The target is a DUF4157 domain-containing protein from Chloroflexota, possibly just one domain of it.

Target sequence: MRDLRTWQAESLANLLAGGPVCQHAARYIIRNSVEIGFARQSTAARWTLGGKIELSSAFYSLETDPASPASLGSIVHEATHLEQGAALALTVAGEVGGWRVEYEARRELGRPIGDPHWGAVYTTPEIPTRGDLRQARREMLRITSYRYLIWLLPLQPNLVTRGVEAVQTILWRKSRA

Starting binder: MTEEEKIREEEEEEMDRFAYENHPLLLEYMFSALFVAEFGKKDPKGAKKARKRMIKASKKMIKVLKKMDKVYKEMEKRR

Folding the sequences together gives this model.
């Protein structure tokens, strides 16, 4: 059986062999010693306040091809949230960023996402208005389950999300030292 | 502003308010989960309490998310 360290190394090698978005994510994961694992959950993947990426064991396992565009796209998405920090990642704006990066990563891997709602989110301006973010939220909601939790996110960073990031920074500094 | 534009604005404001009011449940879940992960060995009694808070927050989140999903589907029928 392939062990987790080997699976992760092969996945990262496949990202490094991709285009600029995939390469950036791989370098970020390596530089920051981000752990990638599996956990039971309703979405394809998640990030943790402790700085880990967790792929859903309902969809992925050590038997998943480490070159699979689906798992690699999910890894890139969650690495983007770790790089954003909790203040941004816990917002609709942060999710737009994650969706945009995943959309581009899938293009680089030769398996573009064809869903028009992903395309609509991708076209959200880089400096979005509140109206732009509300529209992106509706696009996401049309194709995701209520368990995606977008309902619970403010549109933009606020004092609460910045407070969460302060805690995240302290914990990540300890785990990386 | 047209009547349709007013209704759409009200729907978006309701969605914003829902997120504001219920965001603390997500935070309670995330911090409880973090405590379990980081202090499970060092403080097993505290971790047991945090696990209970995590499960309770998760159940509350599912309840409110199902409720909002129904509201959203009704909003989409009006469009």
């Amino acid at each position: 059986m392939r062990d987790l360290r080997t699976w992760q190394a092969e996945s990262l090698a496949n990202l490094l062999a991709g285009g600029p978005v995939c390469q950036h994510a791989a370098r970020y994961i390596i530089r920051n010693s981000v752990e990638i694992g599996f956990a039971r959950q309703s979405t394809a993947a998640r990030w943790t306040l402790g700085g880990k990426i967790e792929l859903s064991s309902a969809f992925y396992s050590l038997e998943t091809d480490p070159a699979s565009p689906a798992s690699l796209g999910s890894i890139v998405h969650e690495a983007t949230h770790l790089e954003q920090g909790a203040a941004l990642a816990l917002t609709v704006a942060g999710e737009v960023g994650g969706w945009r990066v995943e959309y581009e990563a899938r293009r680089e891997l030769g398996r573009p996402i064809g869903d028009p709602h992903w395309g609509a989110v991708y076209t959200t301006p880089e400096i979005p208005t509140r109206g732009d973010l509300r529209q992106a939220r509706r696009e996401m909601l049309r194709i995701t389950s209520y368990r995606y939790l977008i309902w619970l996110l403010p549109l933009q960073p606020n004092l609460v999300t910045r407070g969460v990031e302060a805690v995240q920074t302290i914990l990540w500094r300890k785990s990386r030292a | 502003m047209t009547e349709e534009e007013k209704i759409r604005e009200e729907e978006e404001e309701e969605m914003d308010r829902f997120a504001y009011e219920n965001h603390p449940l997500l935070l309670e879940y995330m911090f409880s989960a973090l405590f379990v992960a980081e202090f499970g060995k060092k403080d097993p009694k505290g971790a047991k309490k945090a696990r209970k808070r995590m499960i309770k927050a998760s159940k509350k989140m599912i309840k409110v998310l199902k409720k909002m999903d129904k509201v959203y589907k009704e909003m989409e029928k009006r469009r």

Every structure and binding effect described here is computed, not measured.

How does Y29W/Y72A/E76G rate as a change to the starting binder? Y29 in helix 1 grazes target R46. In helix 2, Y72 rests against target L141 and W151 and hydrogen-bonds to the R138 backbone, while E76 pairs with R138 and R142.

Very harmful, most likely, with no reliable pose predicted. Losing an aromatic ring and an acid together probably loosens helix 2's hold.

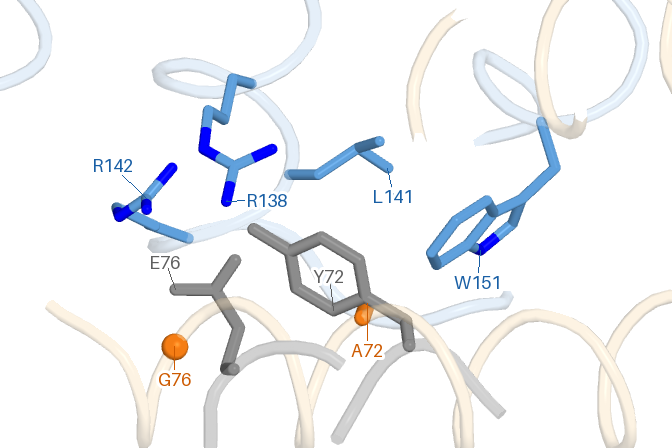
Y72A and E76G beside target R138, L141, R142 and W151, with old side chains gray, new ones orange and target residues blue. In every panel, a dashed line is a polar contact in that particular model; only those that persist from model to model count as bonds in the text.

Is M15P/F31Y/Y72W predicted to be a stronger or weaker binder than the running best, still the starting design? Besides Y72, it alters helix 1's M15, against target R137 and R138, and F31, against L49, V164 and V167.

Much weaker, by prediction, and its placement is uncertain. Proline disrupts helices, making it a suspect, though either enlarged ring could also fit poorly.

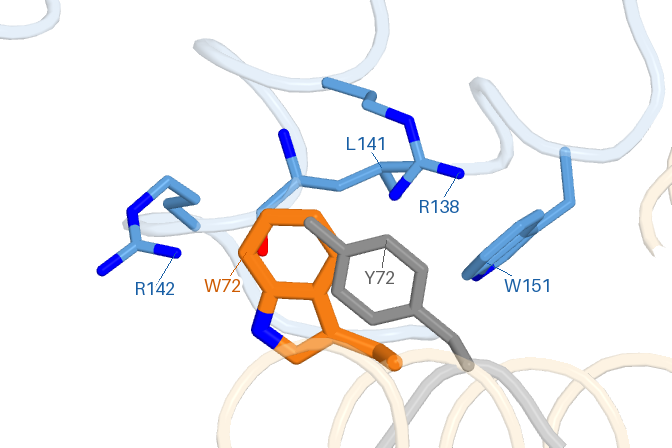
Y72W, overlaid on the earlier pose, with target R138, L141, R142 and W151.

Would E12L/D16W be expected to raise or lower binding? Both acids sit in helix 1, where E12 forms salt bridges with target R137 and R138, and D16 with R130, R134 and R137.

Lower it sharply, the prediction suggests. No convincing complex emerges, presumably because hydrophobic side chains cannot balance the arginines' charge.

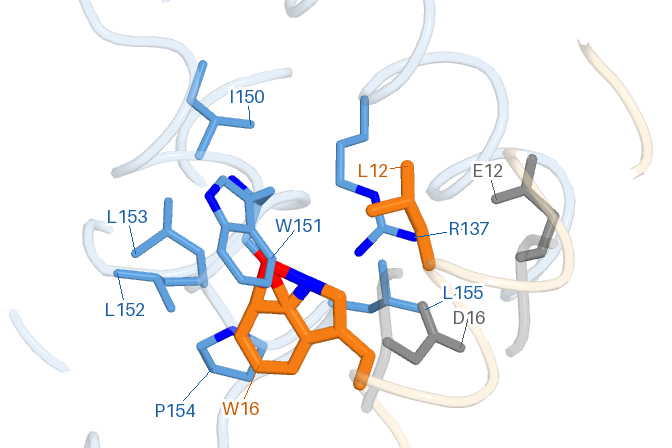
E12L and D16W with target R137 and the stretch from I150 to L155.

True or false: with A19K/H23E, the binder is no longer predicted to bind as well? In helix 1, A19 touches target L152, while H23 hydrogen-bonds to that residue's backbone and leans on P154.

True, it is predicted to bind far less well. E23 finds target N158, and K19 reaches the W151 and L153 backbone but brings positive charge near R137. That repulsion may help explain why the pose shifts and binder E9 and E11 lose their salt bridges.

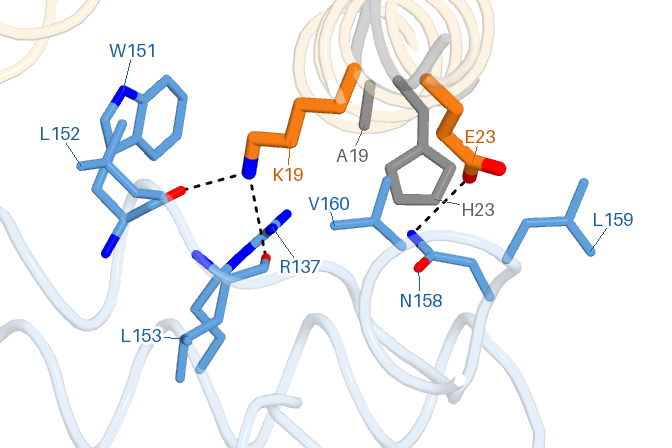
A19K and H23E near target R137, W151, L152, L153 and N158, with the old binder overlaid on the new pose.

Does E13Q/H23L/L27M do anything to computed binding? Along with H23, it changes helix 1's E13, which brushes target R134, and L27, which meets V164.

Yes, the model has it much weaker, with no dependable pose. Leucine cannot make histidine's side-chain hydrogen bond, which is one possible cause.

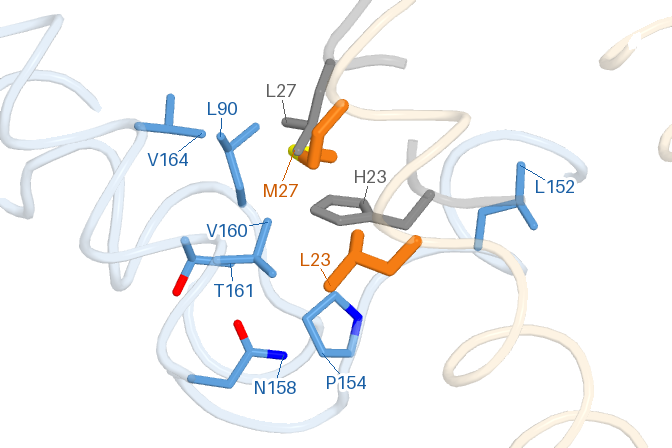
H23L and L27M among target L90, L152, P154, N158, V160, T161 and V164.

How does M30L/M68V rate? M30 in helix 1 nestles against target W47, L49 and L90, and M68 in helix 2 against W151.

Very harmful, most likely. V68 touches target Y148, W151 and L152, but L30 loses steady contact and the pose moves. Methionine's long, flexible chain may reach where a branched one cannot.

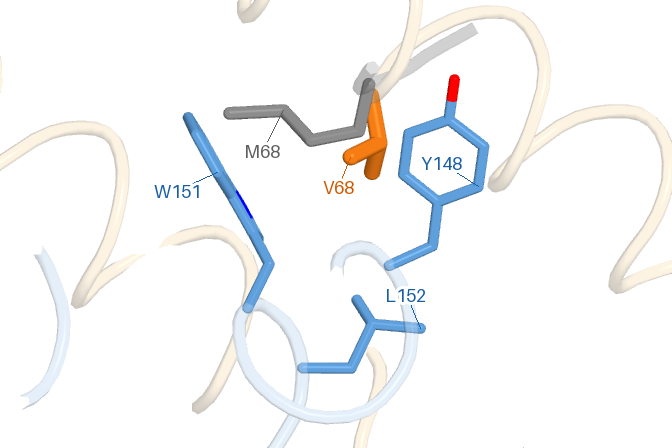
M68V with target Y148, W151 and L152.

Is E9D/H23T/L65I modelled as stronger or weaker than the running best? H23 changes again, along with helix 1's E9, paired with target R134, and helix 2's L65, against Y146, W151 and L152.

Far weaker in the prediction, which settles on no clear pose. Aspartate has less reach, and threonine and isoleucine branch close to the backbone, so any of the three might spoil the fit.

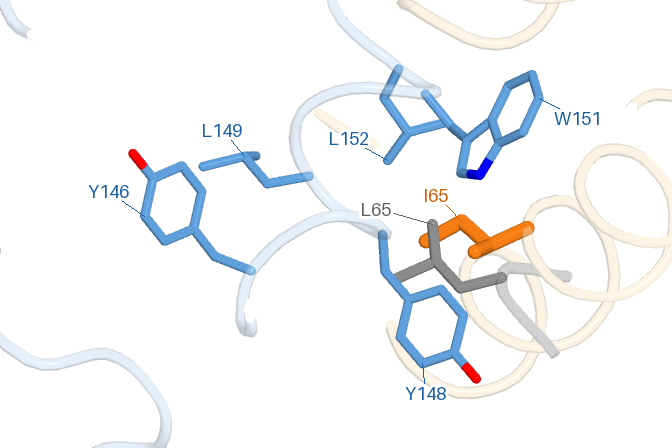
L65I beside target Y146, Y148, L149, W151 and L152.

Would E12V/D16A/A19M raise or lower predicted binding? It replaces the arginine-facing acids E12 and D16 and enlarges A19, next to target L152.

Lower it greatly, most likely, with no trustworthy pose. Different replacements for the same acids fare just as poorly, suggesting that their charge matters.

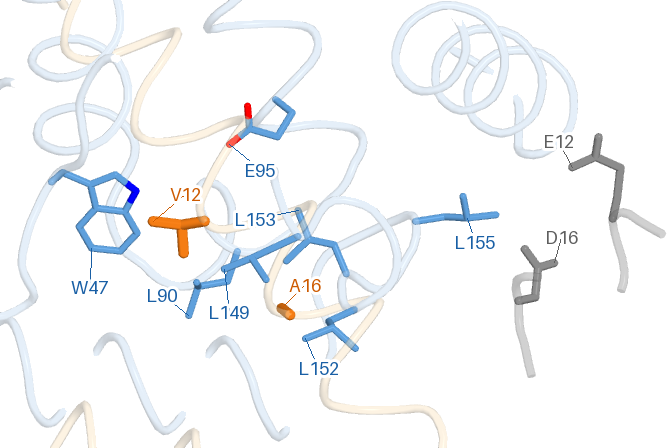
E12V and D16A, overlaid on the earlier pose, with target W47, L90, E95, L149, L152, L153 and L155.

True or false: with A37E/K42R/K66H, the binder is no longer expected to bind as well? A37 in helix 1 and K42 in the loop have no steady partner, while K66 in helix 2 touches target Y146.

False, it is predicted to bind better, and this candidate becomes the running best. E37 forms a salt bridge with target K52, H66 stays against Y146, and R42 has no lasting contact. The new charge pair is the likeliest help, though it is not tested alone.

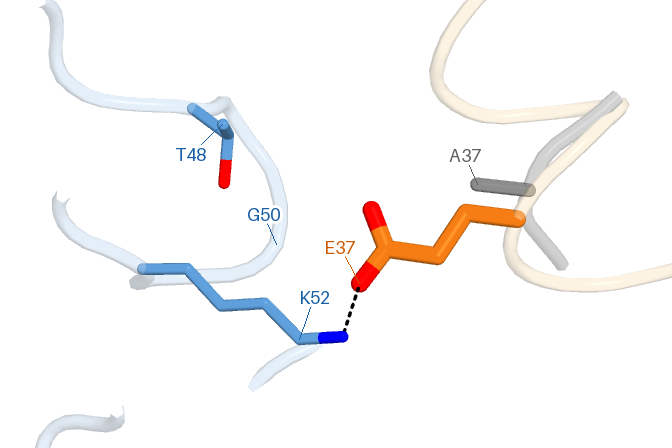
A37E with target T48, G50 and K52.

Does E38L/V64E do anything to modelled binding? E38 in helix 1 makes no steady contact, and V64 in helix 2 just skims target L152.

Yes, it strengthens predicted binding, and both edits carry forward. L38 settles against target L171 and S175, while E64 stays clear of the target. Leucine probably suits this partly hydrophobic surface better than an acid does. Binder E13 also gains salt bridges with target R130 and R134.

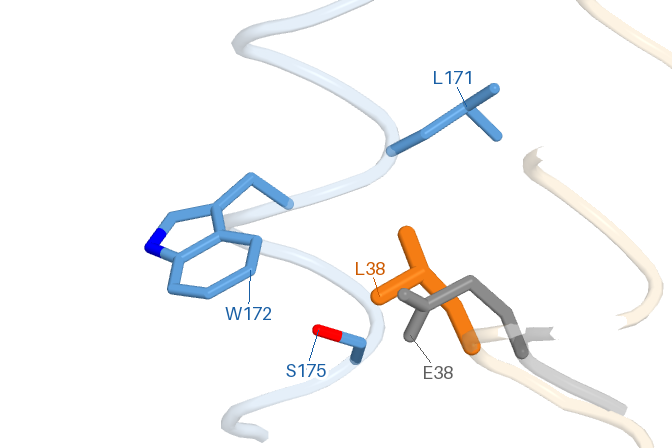
E38L with target L171, W172 and S175.

How does E13P/F18K/M30W rate? In helix 1, E13 holds those new salt bridges, F18 touches target W151, and M30 meets W47, L49 and L90.

Very harmful, most likely, and the binder cannot be placed with confidence. A helix-breaking proline, a lost aromatic contact and extra bulk at position 30 are all plausible causes.

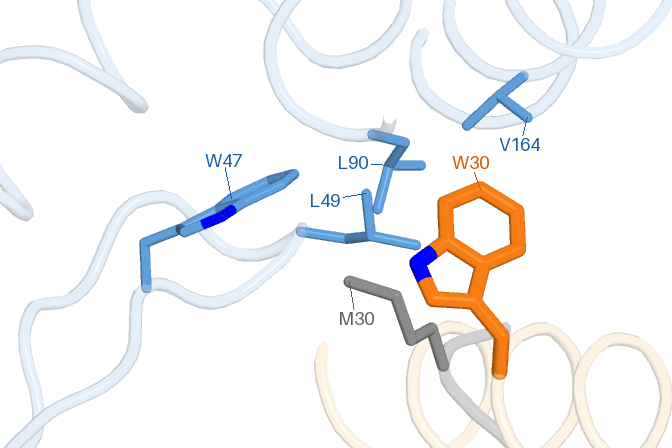
M30W, overlaid on the earlier pose, with target W47, L49, L90 and V164.

Is E12D/F31V/L34N expected to be stronger or weaker than the running best? In helix 1, E12 pairs with target R137 and R138, F31 covers L49, V164, V167 and Q168, and L34 touches L49, Q168 and L171.

Stronger, by prediction, so it becomes the running best. D12 keeps the salt bridge to target R138, V31 keeps only V164, and N34 stays by L49 while hydrogen-bonding to the G50 backbone. Binder H23 also gains a hydrogen bond to target N158. Smaller side chains may let the helix seat better, though the contacts don't fully explain the gain.

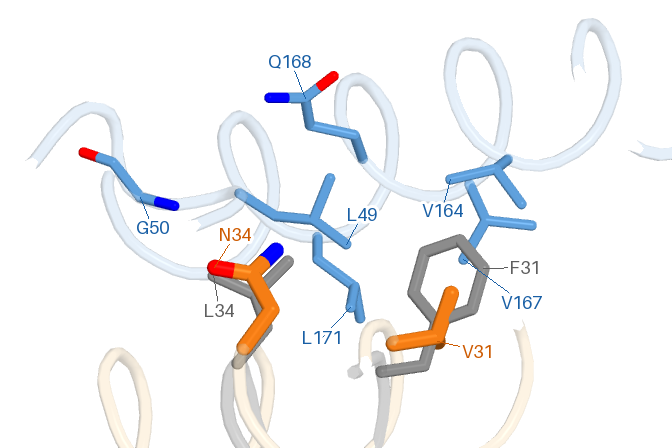
F31V and L34N with target L49, G50, V164, V167, Q168 and L171.

Would E37Y/M68S/R79Y be expected to raise or lower binding? Binder E37 pairs with target K52, M68 rests on W151, and the terminal R79 sits near the like charges of R138 and R142.

Lower it a great deal, by prediction. Y79 hydrogen-bonds to target R138 and Y37 to the G50 backbone, but the K52 salt bridge disappears and S68 hardly reaches W151. Those losses apparently outweigh any relief from repulsion.

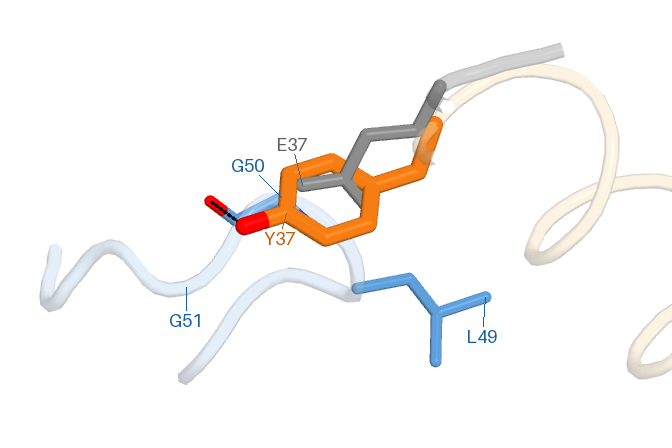
E37Y near target L49, G50 and G51, with the old binder overlaid on the new pose.

True or false: with D12N/M30Y/N34S, the binder is no longer predicted to bind as well? Binder D12 pairs with target R138, M30 touches W47, L49 and L90, and N34 bonds to the G50 backbone.

True, it is expected to bind less well. Neutral N12 loses the salt bridge, Y30 misses target W47, and the shorter S34 drops the hydrogen bond. Each could contribute.

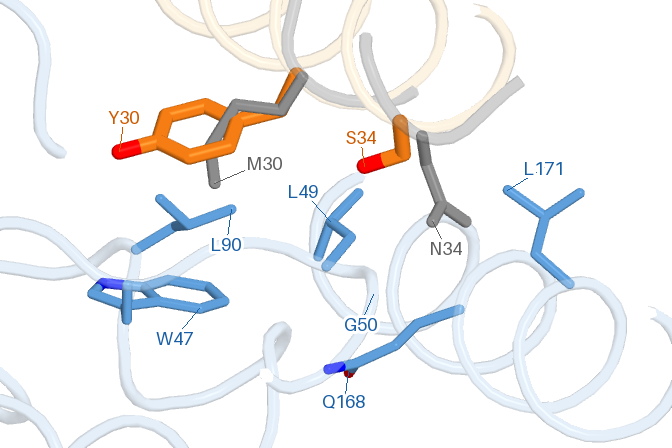
M30Y and N34S with target W47, L49, G50, L90, Q168 and L171.

Does F18L/M30L/M68L do anything to computed binding? Binder F18 and M68 both touch target W151, and M30 lies against W47, L49 and L90.

Yes, it weakens predicted binding. L68 holds on to target W151, but L18 loses it and L30 misses W47. Shape seems to matter here as well as hydrophobicity.

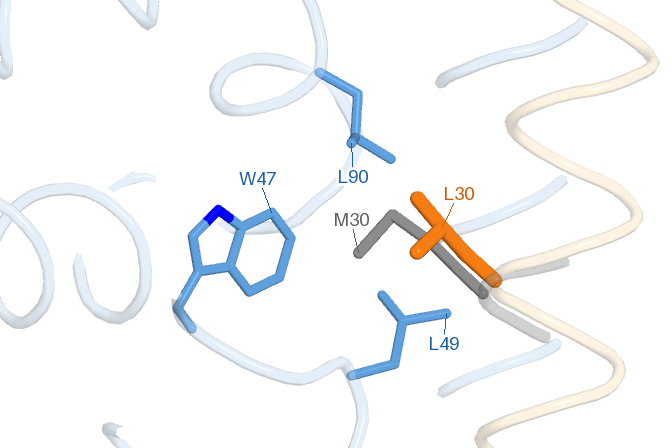
M30L with target W47, L49 and L90.

How does L26N/F39W/L65I rate? In helix 1, L26 touches target L152, and F39 meets L171, K174 and S175. Helix 2's L65 sits against Y148, W151 and L152.

Harmful, most likely. N26 puts a polar group against target L152, W39 keeps only K174, and I65 loses W151. Poorer hydrophobic packing is a reasonable explanation.

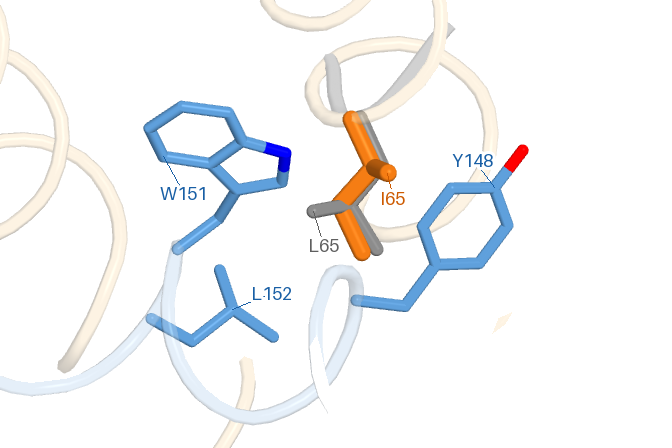
L65I with target Y148, W151 and L152.

The best design overall carries E12D/F31V/L34N/A37E/E38L/K42R/V64E/K66H. It is predicted to bind far better than the start, with a confidently modelled interface.

Final binder: MTEEEKIREEEDEEMDRFAYENHPLLLEYMVSANFVELFGKRDPKGAKKARKRMIKASKKMIKELHKMDKVYKEMEKRR

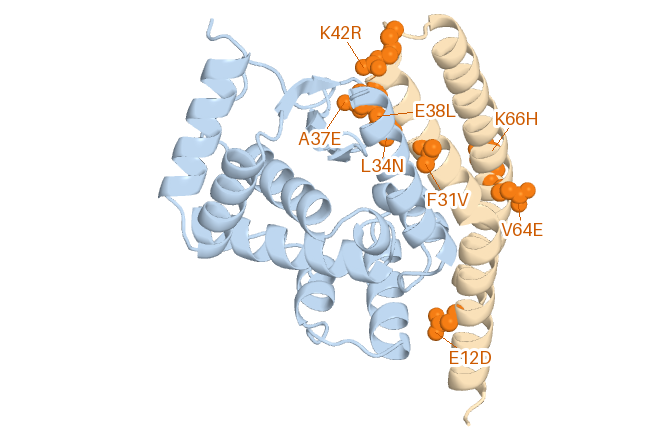
The whole final complex, with the target pale blue, the binder pale orange and side chains that differ from the start as orange spheres.

What does this target want? Because edits always came in groups, the lessons for single positions are inferences. The predictions favor acids at binder positions 9, 11, 12 and 16, facing target R130, R134, R137 and R138, with either glutamate or aspartate at 12. They also favor acids at 37 for target K52 and at 76 for R147.

Around target W151, L152 and L153, they favor hydrophobic packing from binder F18, a small A19, L26, L65, M68 and Y72, with H23 hydrogen-bonding nearby. Further along helix 1, they favor methionine at 30 for target W47, L49 and L90, leucine at 27 and valine at 31 for V164, asparagine at 34 for the G50 backbone, and L38 and F39 for L171.

They argue against prolines in helix 1, neutralizing the arginine-facing acids and placing lysine near target R137. Even mild-looking hydrophobic swaps deserve caution, since every candidate carrying M30L or L65I is predicted to bind less well.